The target was the transcription regulator PadR N-terminal domain-containing protein from Bacillota.

Target sequence: MGKEDVLAGLLMELRRGTIVLSVLSQLDEPKYGYSLVTTLTEYGMPVETNTLYPLLRRLEGQGLLISEWNTEESKPRKYYCITPEGKEVYEKLKKQWHKTAASMEQLLEGKGEEGIK

Starting nanobody, numbered sequentially along the chain: QVQLQQSGGGLVQAGGSLRLSCAASGRTSGIEIMGWFRQAPGKEREFVGGILFKDSKATYADSVRGRFTISRDDAKATVYLQMNSLKPEDTAVYYCATDLDGEELADDPDGLIWGQGTQVTVSS

The predicted pose of the binder on its target:
Amino acid sequence: MGKEDVLAGLLMELRRGTIVLSVLSQLDEPKYGYSLVTTLTEYGMPVETNTLYPLLRRLEGQGLLISEWNTEESKPRKYYCITPEGKEVYEKLKKQWHKTAASMEQLLEGKGEEGIK
Amino acid sequence: QVQLQQSGGGLVQAGGSLRLSCAASGRTSGIEIMGWFRQAPGKEREFVGGILFKDSKATYADSVRGRFTISRDDAKATVYLQMNSLKPEDTAVYYCATDLDGEELADDPDGLIWGQGTQVTVSS
């Protein structure tokens, strides 16, 4: 296993902690799963379909998303949208992300002053 | 976990009709949609149509709309493809498919559960 394989694995670990936030951020308007894959990839946050679809089902089971099938076009598509409960969770996660990002920048810069508060 | 068993098919003259069946077995309670695909020799597999289990609403590819009808048997997890006014260009291997994780049938076929395939040949 080469150094490139190790780096790829560690990058996946780095991204894993943000996938829920990324998905919730895009579902204020209804979207179907494959369009989410495309949108997240365009933002530089790629996700595999075998990771995304189980996550969408789990978030719906937790009450954070709701879904509906659309059959009006020639392709059936299942659209997901954030619920009011999901919006509340999203806003809390977003605030926590800002705090975590600020803390991480202090750690990465090697500055010890006031970074421990 | 879920298996799809197909039946029907065969040889028919242009203008004729055929009915295909697809029976799901195993853990079928999670099935939300079942669909039909076809693959002609040398071509990519294409979506034909699908049916929602919730309300039996069906949708169809433009090439078969008005000629093909999808229905289901509520007592069994079985769907049917009624093919009328068949044309030689309908000749293909027909596959049924479903998913358990909410994947779109037509846009992401890689996560689907597939039936074994049924040959349909329409002669002129």

All structures and binding outcomes here came from computer predictions, not from measurements.

The first round made the changes Lys57Arg, Glu103Ala, Ala106Thr and Gly111Ala together, and the variant was predicted to engage the target more strongly than the starting nanobody did. In CDR2, Lys57 had only grazed the target's Thr71, whereas arginine formed a hydrogen bond to the backbone of the target's Trp69. In CDR3, Ala103 rested against the target's Tyr53 as glutamate had, suggesting that this contact needed no charge. Thr106 touched the target's Lys75 more lightly than alanine had, and Ala111 came just within reach of its Thr49. No single change could take the credit, and all four went into the reference, the best design so far.

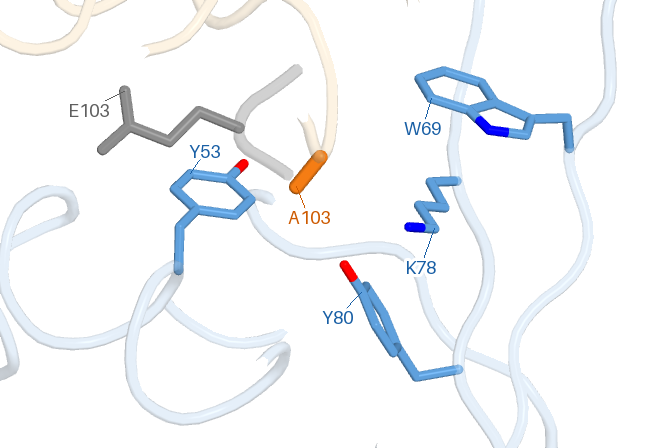
Glu103Ala near the target's Tyr53 and Trp69, with the old binder laid onto the new pose, the old side chain gray, the new one orange and target residues blue. These views use one predicted model apiece and draw its polar contacts as dashes; only those that persist from model to model count as bonds in the text.

Round two engineered Glu104Asp into the reference, and predicted binding was preserved. Glutamate, in CDR3, had lain against the target's Tyr53 and hydrogen-bonded to it. Aspartate, one carbon shorter, gave that up and formed a salt bridge with the target's Arg77. The exchange seemed roughly even, and the reference kept glutamate.

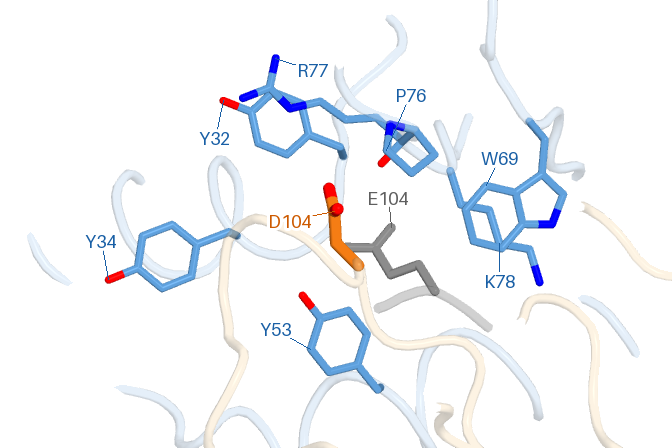
Glu104Asp among the target's Tyr32, Tyr34, Tyr53 and Arg77.

In round three, the Leu52Trp variant was predicted to be a far worse binder than the reference. Leucine, in CDR2, had nestled against the target's Trp69 and Thr71. With tryptophan no reliable complex emerged, so there were no new contacts to read. The large, rigid ring may simply not have fitted, and leucine stayed.

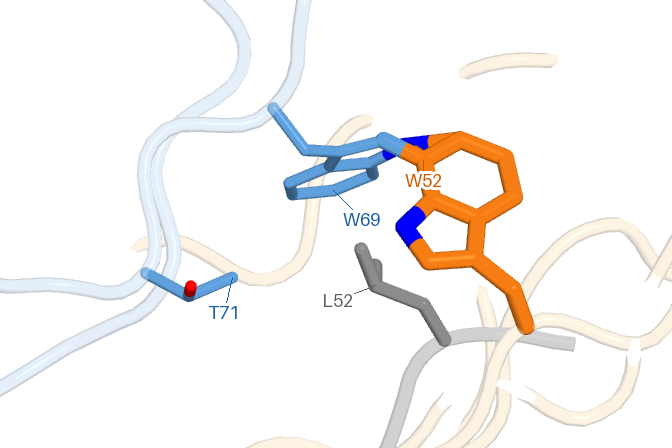
Leu52Trp beside the target's Trp69 and Thr71.

Round four looked at Asp108Ala, and the predicted call was enhanced binding. Aspartate, in CDR3, had touched the target's Thr49 and hydrogen-bonded to it, while alanine settled against the target's Tyr53. Nearby, the binder's Asp101 gained contact with the target's Arg57, and its Glu104 gained a hydrogen bond to the backbone of the target's Tyr34. Burying a carboxylate is costly, so a nonpolar group plausibly suited this spot better, even with a hydrogen bond lost. Ala108 joined the reference.

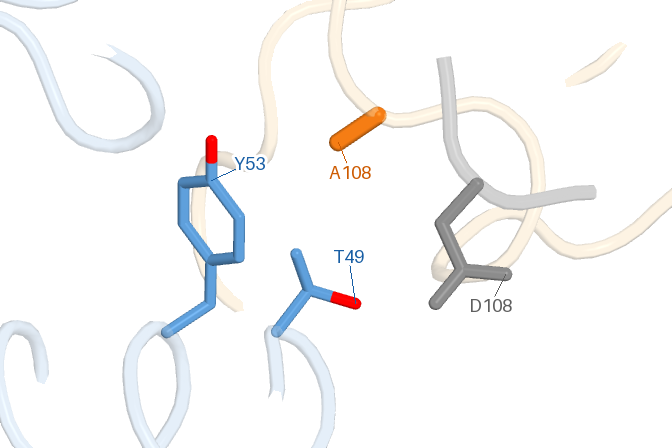
Asp108Ala with the target's Thr49 and Tyr53.

Following Asp110Glu in round five, computed binding was essentially unaltered. Aspartate, in CDR3, had only brushed the target's Asn50, and the longer glutamate reached the target's Thr49 and hydrogen-bonded to it. That bond perhaps did little more than replace one to water, and the change was not kept.

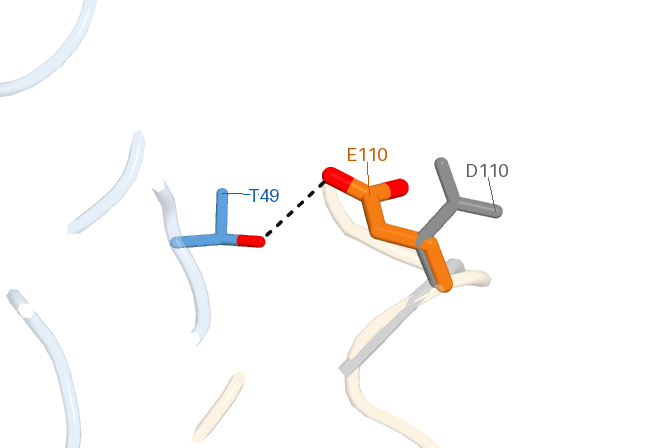
Asp110Glu next to the target's Thr49.

Round six paired Leu52Ile with Gly102Tyr, which the prediction marked as a likely setback. Isoleucine kept leucine's contacts with the target's Trp69 and Thr71. Gly102, in CDR3, had sat loosely near the target's Tyr53, Trp69, Lys78 and Tyr80, while tyrosine lay against Thr49, Asn50 and Tyr53 and hydrogen-bonded to the Asn50 backbone. However, the binder's Glu32 lost its hold on the target's Trp69, and its Leu100 lost a backbone hydrogen bond to the target's Arg57. The new contacts may have come at the expense of better ones, though neither change was tested alone. Both were dropped.

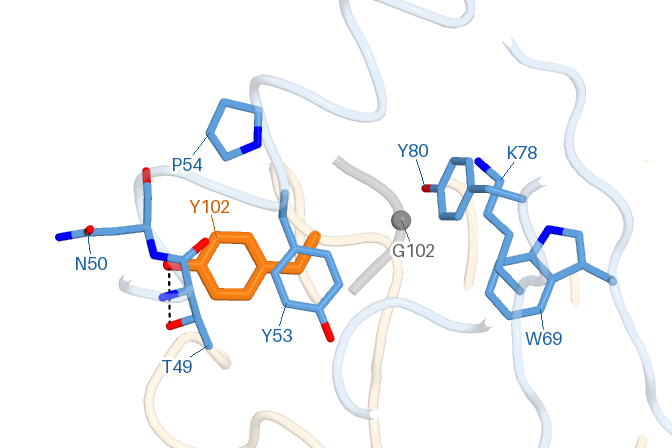
Gly102Tyr amid the target's Thr49, Asn50, Tyr53 and Trp69.

Round seven returned to Glu104Asp, now alongside Ala108, and the variant was predicted to engage the target about as strongly as the reference did. Glutamate had touched the target's Tyr32, Tyr53 and Arg77, with hydrogen bonds to Tyr53 and the backbones of Gly33 and Tyr34. Aspartate kept only the contact with Arg77, while the binder's Ala108 picked up the target's Thr49. The contacts did not explain why so large a loss cost so little. Glutamate remained.

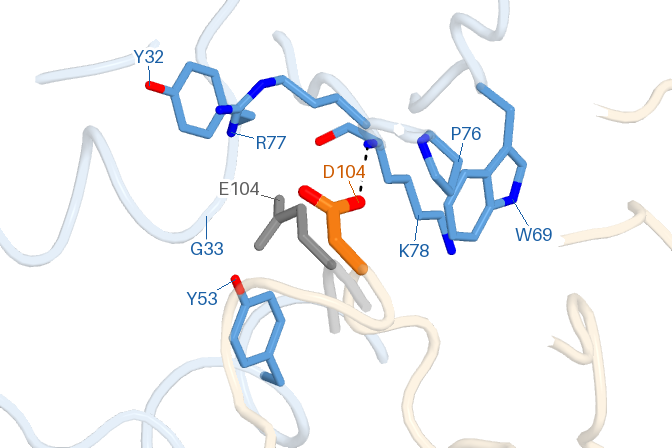
Glu104Asp near the target's Tyr32, Gly33, Tyr53 and Arg77.

Round eight engineered in Leu52Tyr, Arg57Tyr, Gly102Glu and Ala103Asp, which greatly loosened predicted binding and left no dependable model of the complex. The set put aromatic rings into CDR2 near the target's Trp69 and Thr71, and replaced two tiny CDR3 residues with acids near its Tyr53. Crowding at position 52 would have echoed the tryptophan result, but any of the four could have contributed. None was retained.

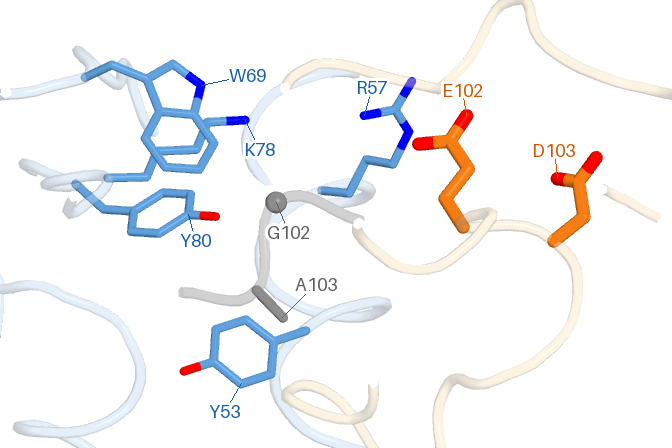
Gly102Glu and Ala103Asp near the target's Tyr53, Trp69 and Lys78, with the variant laid onto the earlier design's pose.

In round nine, the variant with Arg57Lys and Ala103Val was computed to be a worse binder than the reference. The binder's Arg57 had by then only skimmed the target's Trp69 and Thr71, and lysine skimmed Thr71 alone. Valine met the target's Tyr53 just as alanine had. The clearer loss came at the binder's Thr59, which let go of the target's Pro76 and the backbone of its Glu73. Either change might have shifted the fit, and the reference stood.

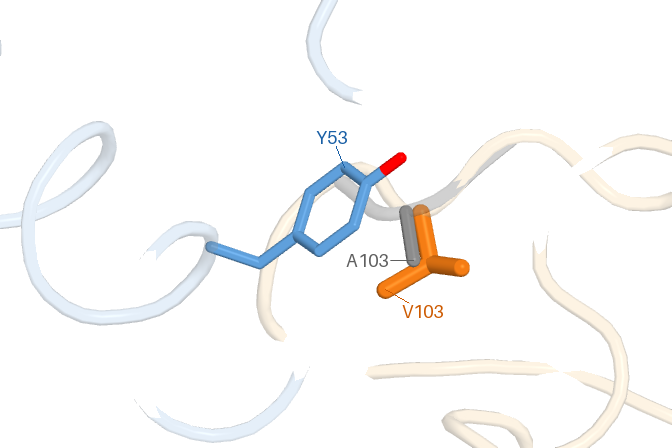
Ala103Val beside the target's Tyr53.

Round ten looked at Thr59Asn, and the prediction was no real effect on binding. Threonine, in CDR2, had leaned on the target's Pro76 and hydrogen-bonded to the backbone of Glu73 in the same loop. Asparagine did both, adding contact with Thr71 and a bond to the Ser74 backbone. Either small polar side chain apparently served this loop, and threonine was kept.

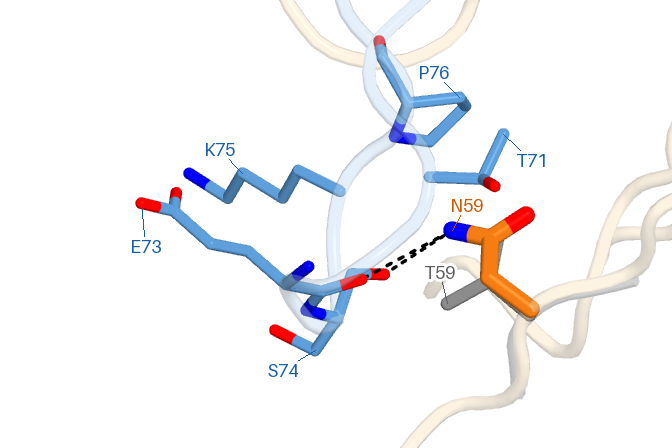
Thr59Asn along the target's Thr71, Glu73, Ser74 and Pro76.

Following Leu105Ile in round eleven, predicted binding was reduced. Leucine, in CDR3, had made only glancing contact with the target's Pro76, and isoleucine actually sat more firmly against it, so the contacts did not account for the result. Branching next to the backbone may have disfavored the loop's shape. Leucine stayed.

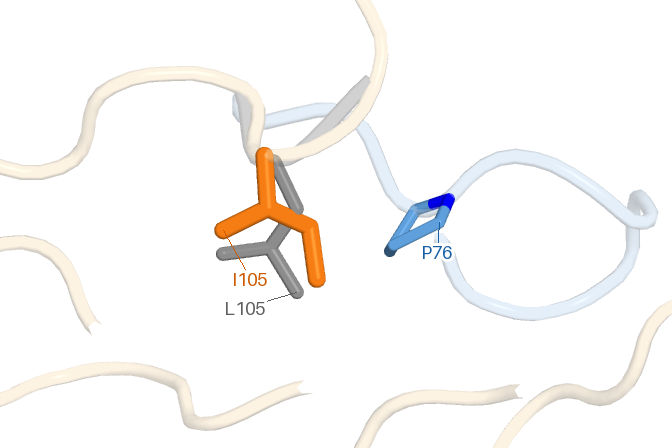
Leu105Ile with the target's Pro76.

Round twelve combined Arg57Lys with Glu104Pro, a likely setback by the computation. Lysine again only grazed the target's Thr71. Proline lay against the target's Tyr53 and Trp69 but made none of glutamate's hydrogen bonds. Since aspartate had shed those bonds without penalty, the lost charge or a stiffened backbone seemed likelier causes, as did the lysine, which was present in round nine too. Neither change was adopted.

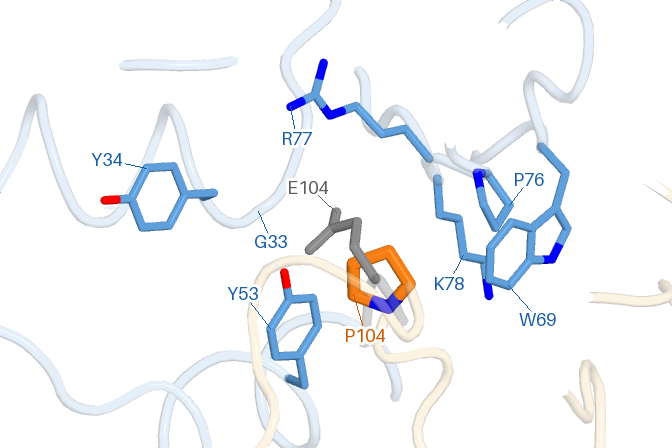
Glu104Pro among the target's Gly33, Tyr34, Tyr53 and Trp69.

In round thirteen, the variant carrying Thr59Tyr, Asp101Glu, Gly102Asp and Glu104Asp was predicted to engage the target far less strongly than the reference did. No credible bound arrangement was found. Thr59 had held the target's loop at Glu73 and Pro76, while Asp101, Gly102 and Glu104 had all been near its Tyr53. Glu104Asp had been tolerated alone, so suspicion fell on the others, including a second attempt at an acid in place of Gly102. The set was discarded.

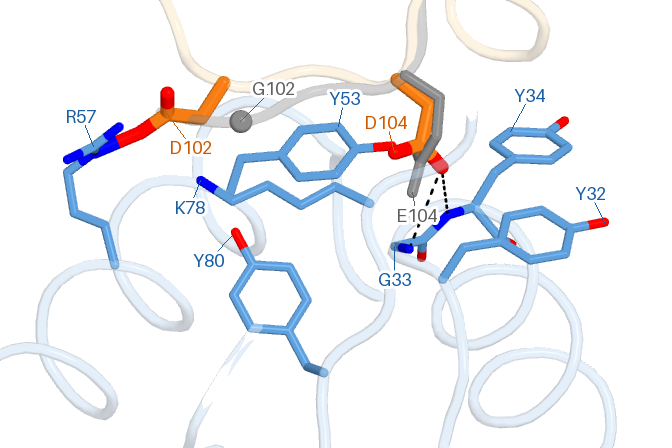
Glu104Asp and Gly102Asp near the target's Tyr32, Tyr34, Tyr53 and Lys78.

Round fourteen engineered Thr106Gln and Ala108Met into the reference, and predicted binding tightened. Glutamine kept threonine's contact with the target's Lys75 and added a hydrogen bond to the backbone of its Ser74. The binder's framework residues Tyr60 and Arg65 also gained hydrogen bonds to that serine. Where alanine had met only the target's Tyr53, methionine spread across Tyr34, Thr49 and Tyr53, as might be expected of a flexible, nonpolar side chain among aromatic rings. The pair went forward as the new reference.

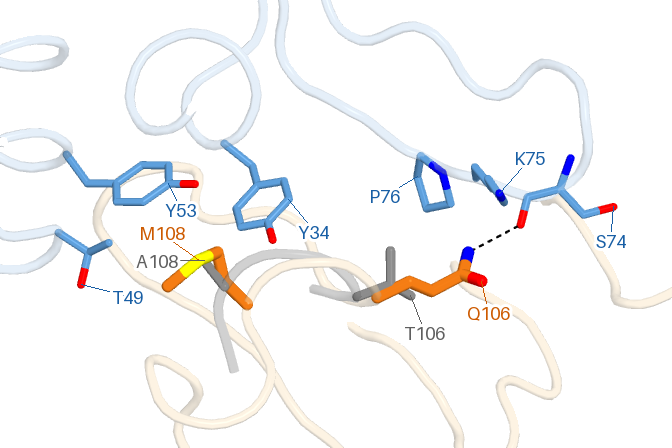
Ala108Met and Thr106Gln with the target's Tyr34, Thr49, Tyr53, Ser74 and Lys75.

In round fifteen, the variant with Leu100Arg and Glu104Asp was modelled as a far worse binder than the reference. Leu100, in CDR3, had lightly touched the target's Arg57, and the new arginine hydrogen-bonded to it through its own backbone. Asp104 traded glutamate's network for a salt bridge with the target's Arg77, and the binder's Thr59 slipped off the target's Thr71 and Ser74. Because Glu104Asp had been neutral in earlier designs, placing one positive charge near another was a plausible but unproven cause. Both changes were left behind.

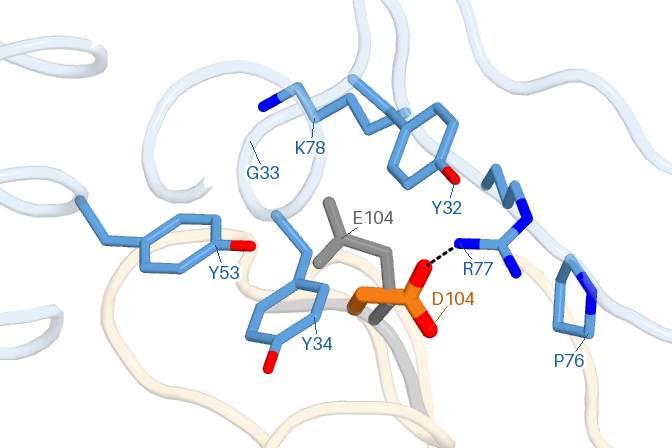
Glu104Asp beside the target's Tyr32, Gly33, Tyr34, Tyr53 and Arg77.

Round sixteen looked at the reversal Gln106Thr, and the predicted call was reduced binding. Threonine still touched the target's Lys75 but lacked glutamine's hydrogen bond to the Ser74 backbone, and the binder's Thr59 and Tyr60 lost hold of that serine too. This isolated a contribution from Gln106, probably owed to the longer reach of its amide, and glutamine stayed.

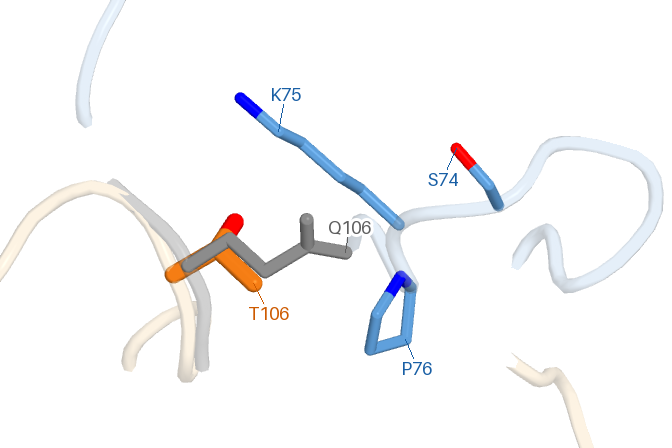
Gln106Thr at the target's Ser74, Lys75 and Pro76.

Following Leu100Arg, Asp101Asn, Glu104Thr and Asp107His in round seventeen, predicted binding was greatly reduced. Arg100, like leucine, only brushed the target's Arg57, and Asn101 lost aspartate's salt bridge to that residue. Thr104 kept only faint contacts in place of glutamate's network. His107 still met the target's Tyr34 but lost the salt bridge to its Arg77. Removing three acids and adding a base likely spoiled the match to this positively charged surface, although the blame could not be divided. The reference was unchanged.

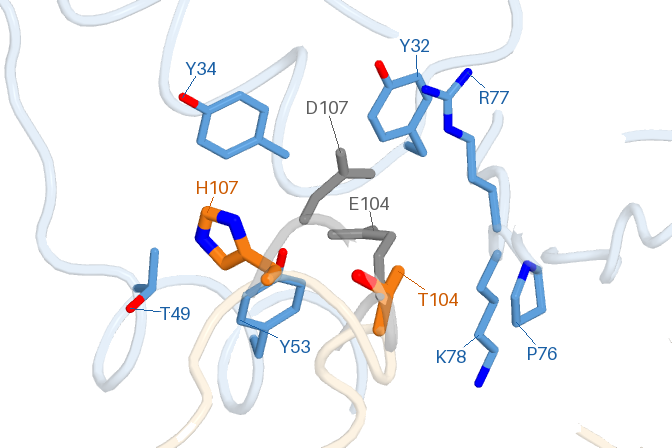
Glu104Thr and Asp107His among the target's Tyr32, Tyr34, Tyr53 and Arg77.

The best design overall was therefore the one from round fourteen, which differed from the start by Lys57Arg, Glu103Ala, Ala106Gln, Asp108Met and Gly111Ala. It was predicted to bind far better than the starting nanobody, with moderate confidence in the modelled interface.

Final sequence: QVQLQQSGGGLVQAGGSLRLSCAASGRTSGIEIMGWFRQAPGKEREFVGGILFKDSRATYADSVRGRFTISRDDAKATVYLQMNSLKPEDTAVYYCATDLDGAELQDMPDALIWGQGTQVTVSS

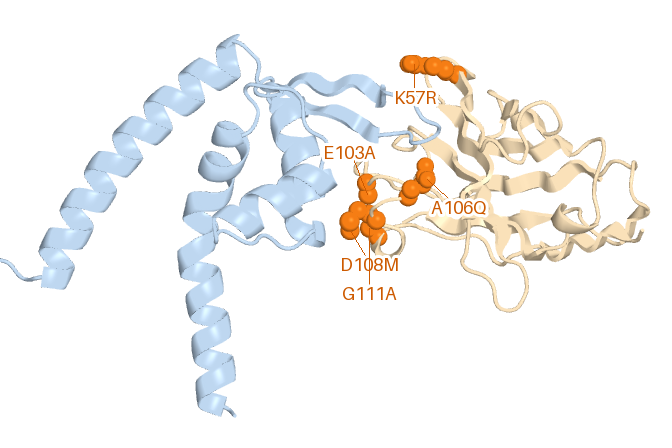
The whole final complex, with the target pale blue, the binder pale orange and the side chains that differ from the start as orange spheres.

Taken together, the predictions favored a binder that matched acids to the target's basic residues and nonpolar side chains to its aromatic ones. The binder's Glu32, Asp101 and Asp107 paired with the target's Lys78, Arg57 and Arg77, respectively, and position 104 accepted either glutamate or aspartate. Against the target's Tyr53, the favored design had alanine at 103 and a nonpolar residue at 108, where alanine beat aspartate and methionine also reached Tyr34 and Thr49. The binder's Ile33, Phe47 and Leu52 covered the target's Trp69, Thr71 and Pro76. The target's loop around Ser74 called for hydrogen-bonding partners: threonine or asparagine at binder position 59 and glutamine at 106, supported by Tyr60 and Arg65.

The predictions disfavored tryptophan at binder position 52 and isoleucine at 105. On evidence only from combined changes, they also argued against replacing Gly102, putting arginine at 100, returning to lysine at 57 or stripping the acids from positions 101, 104 and 107. Extra contacts alone were a poor guide, since several changes added them with no predicted gain.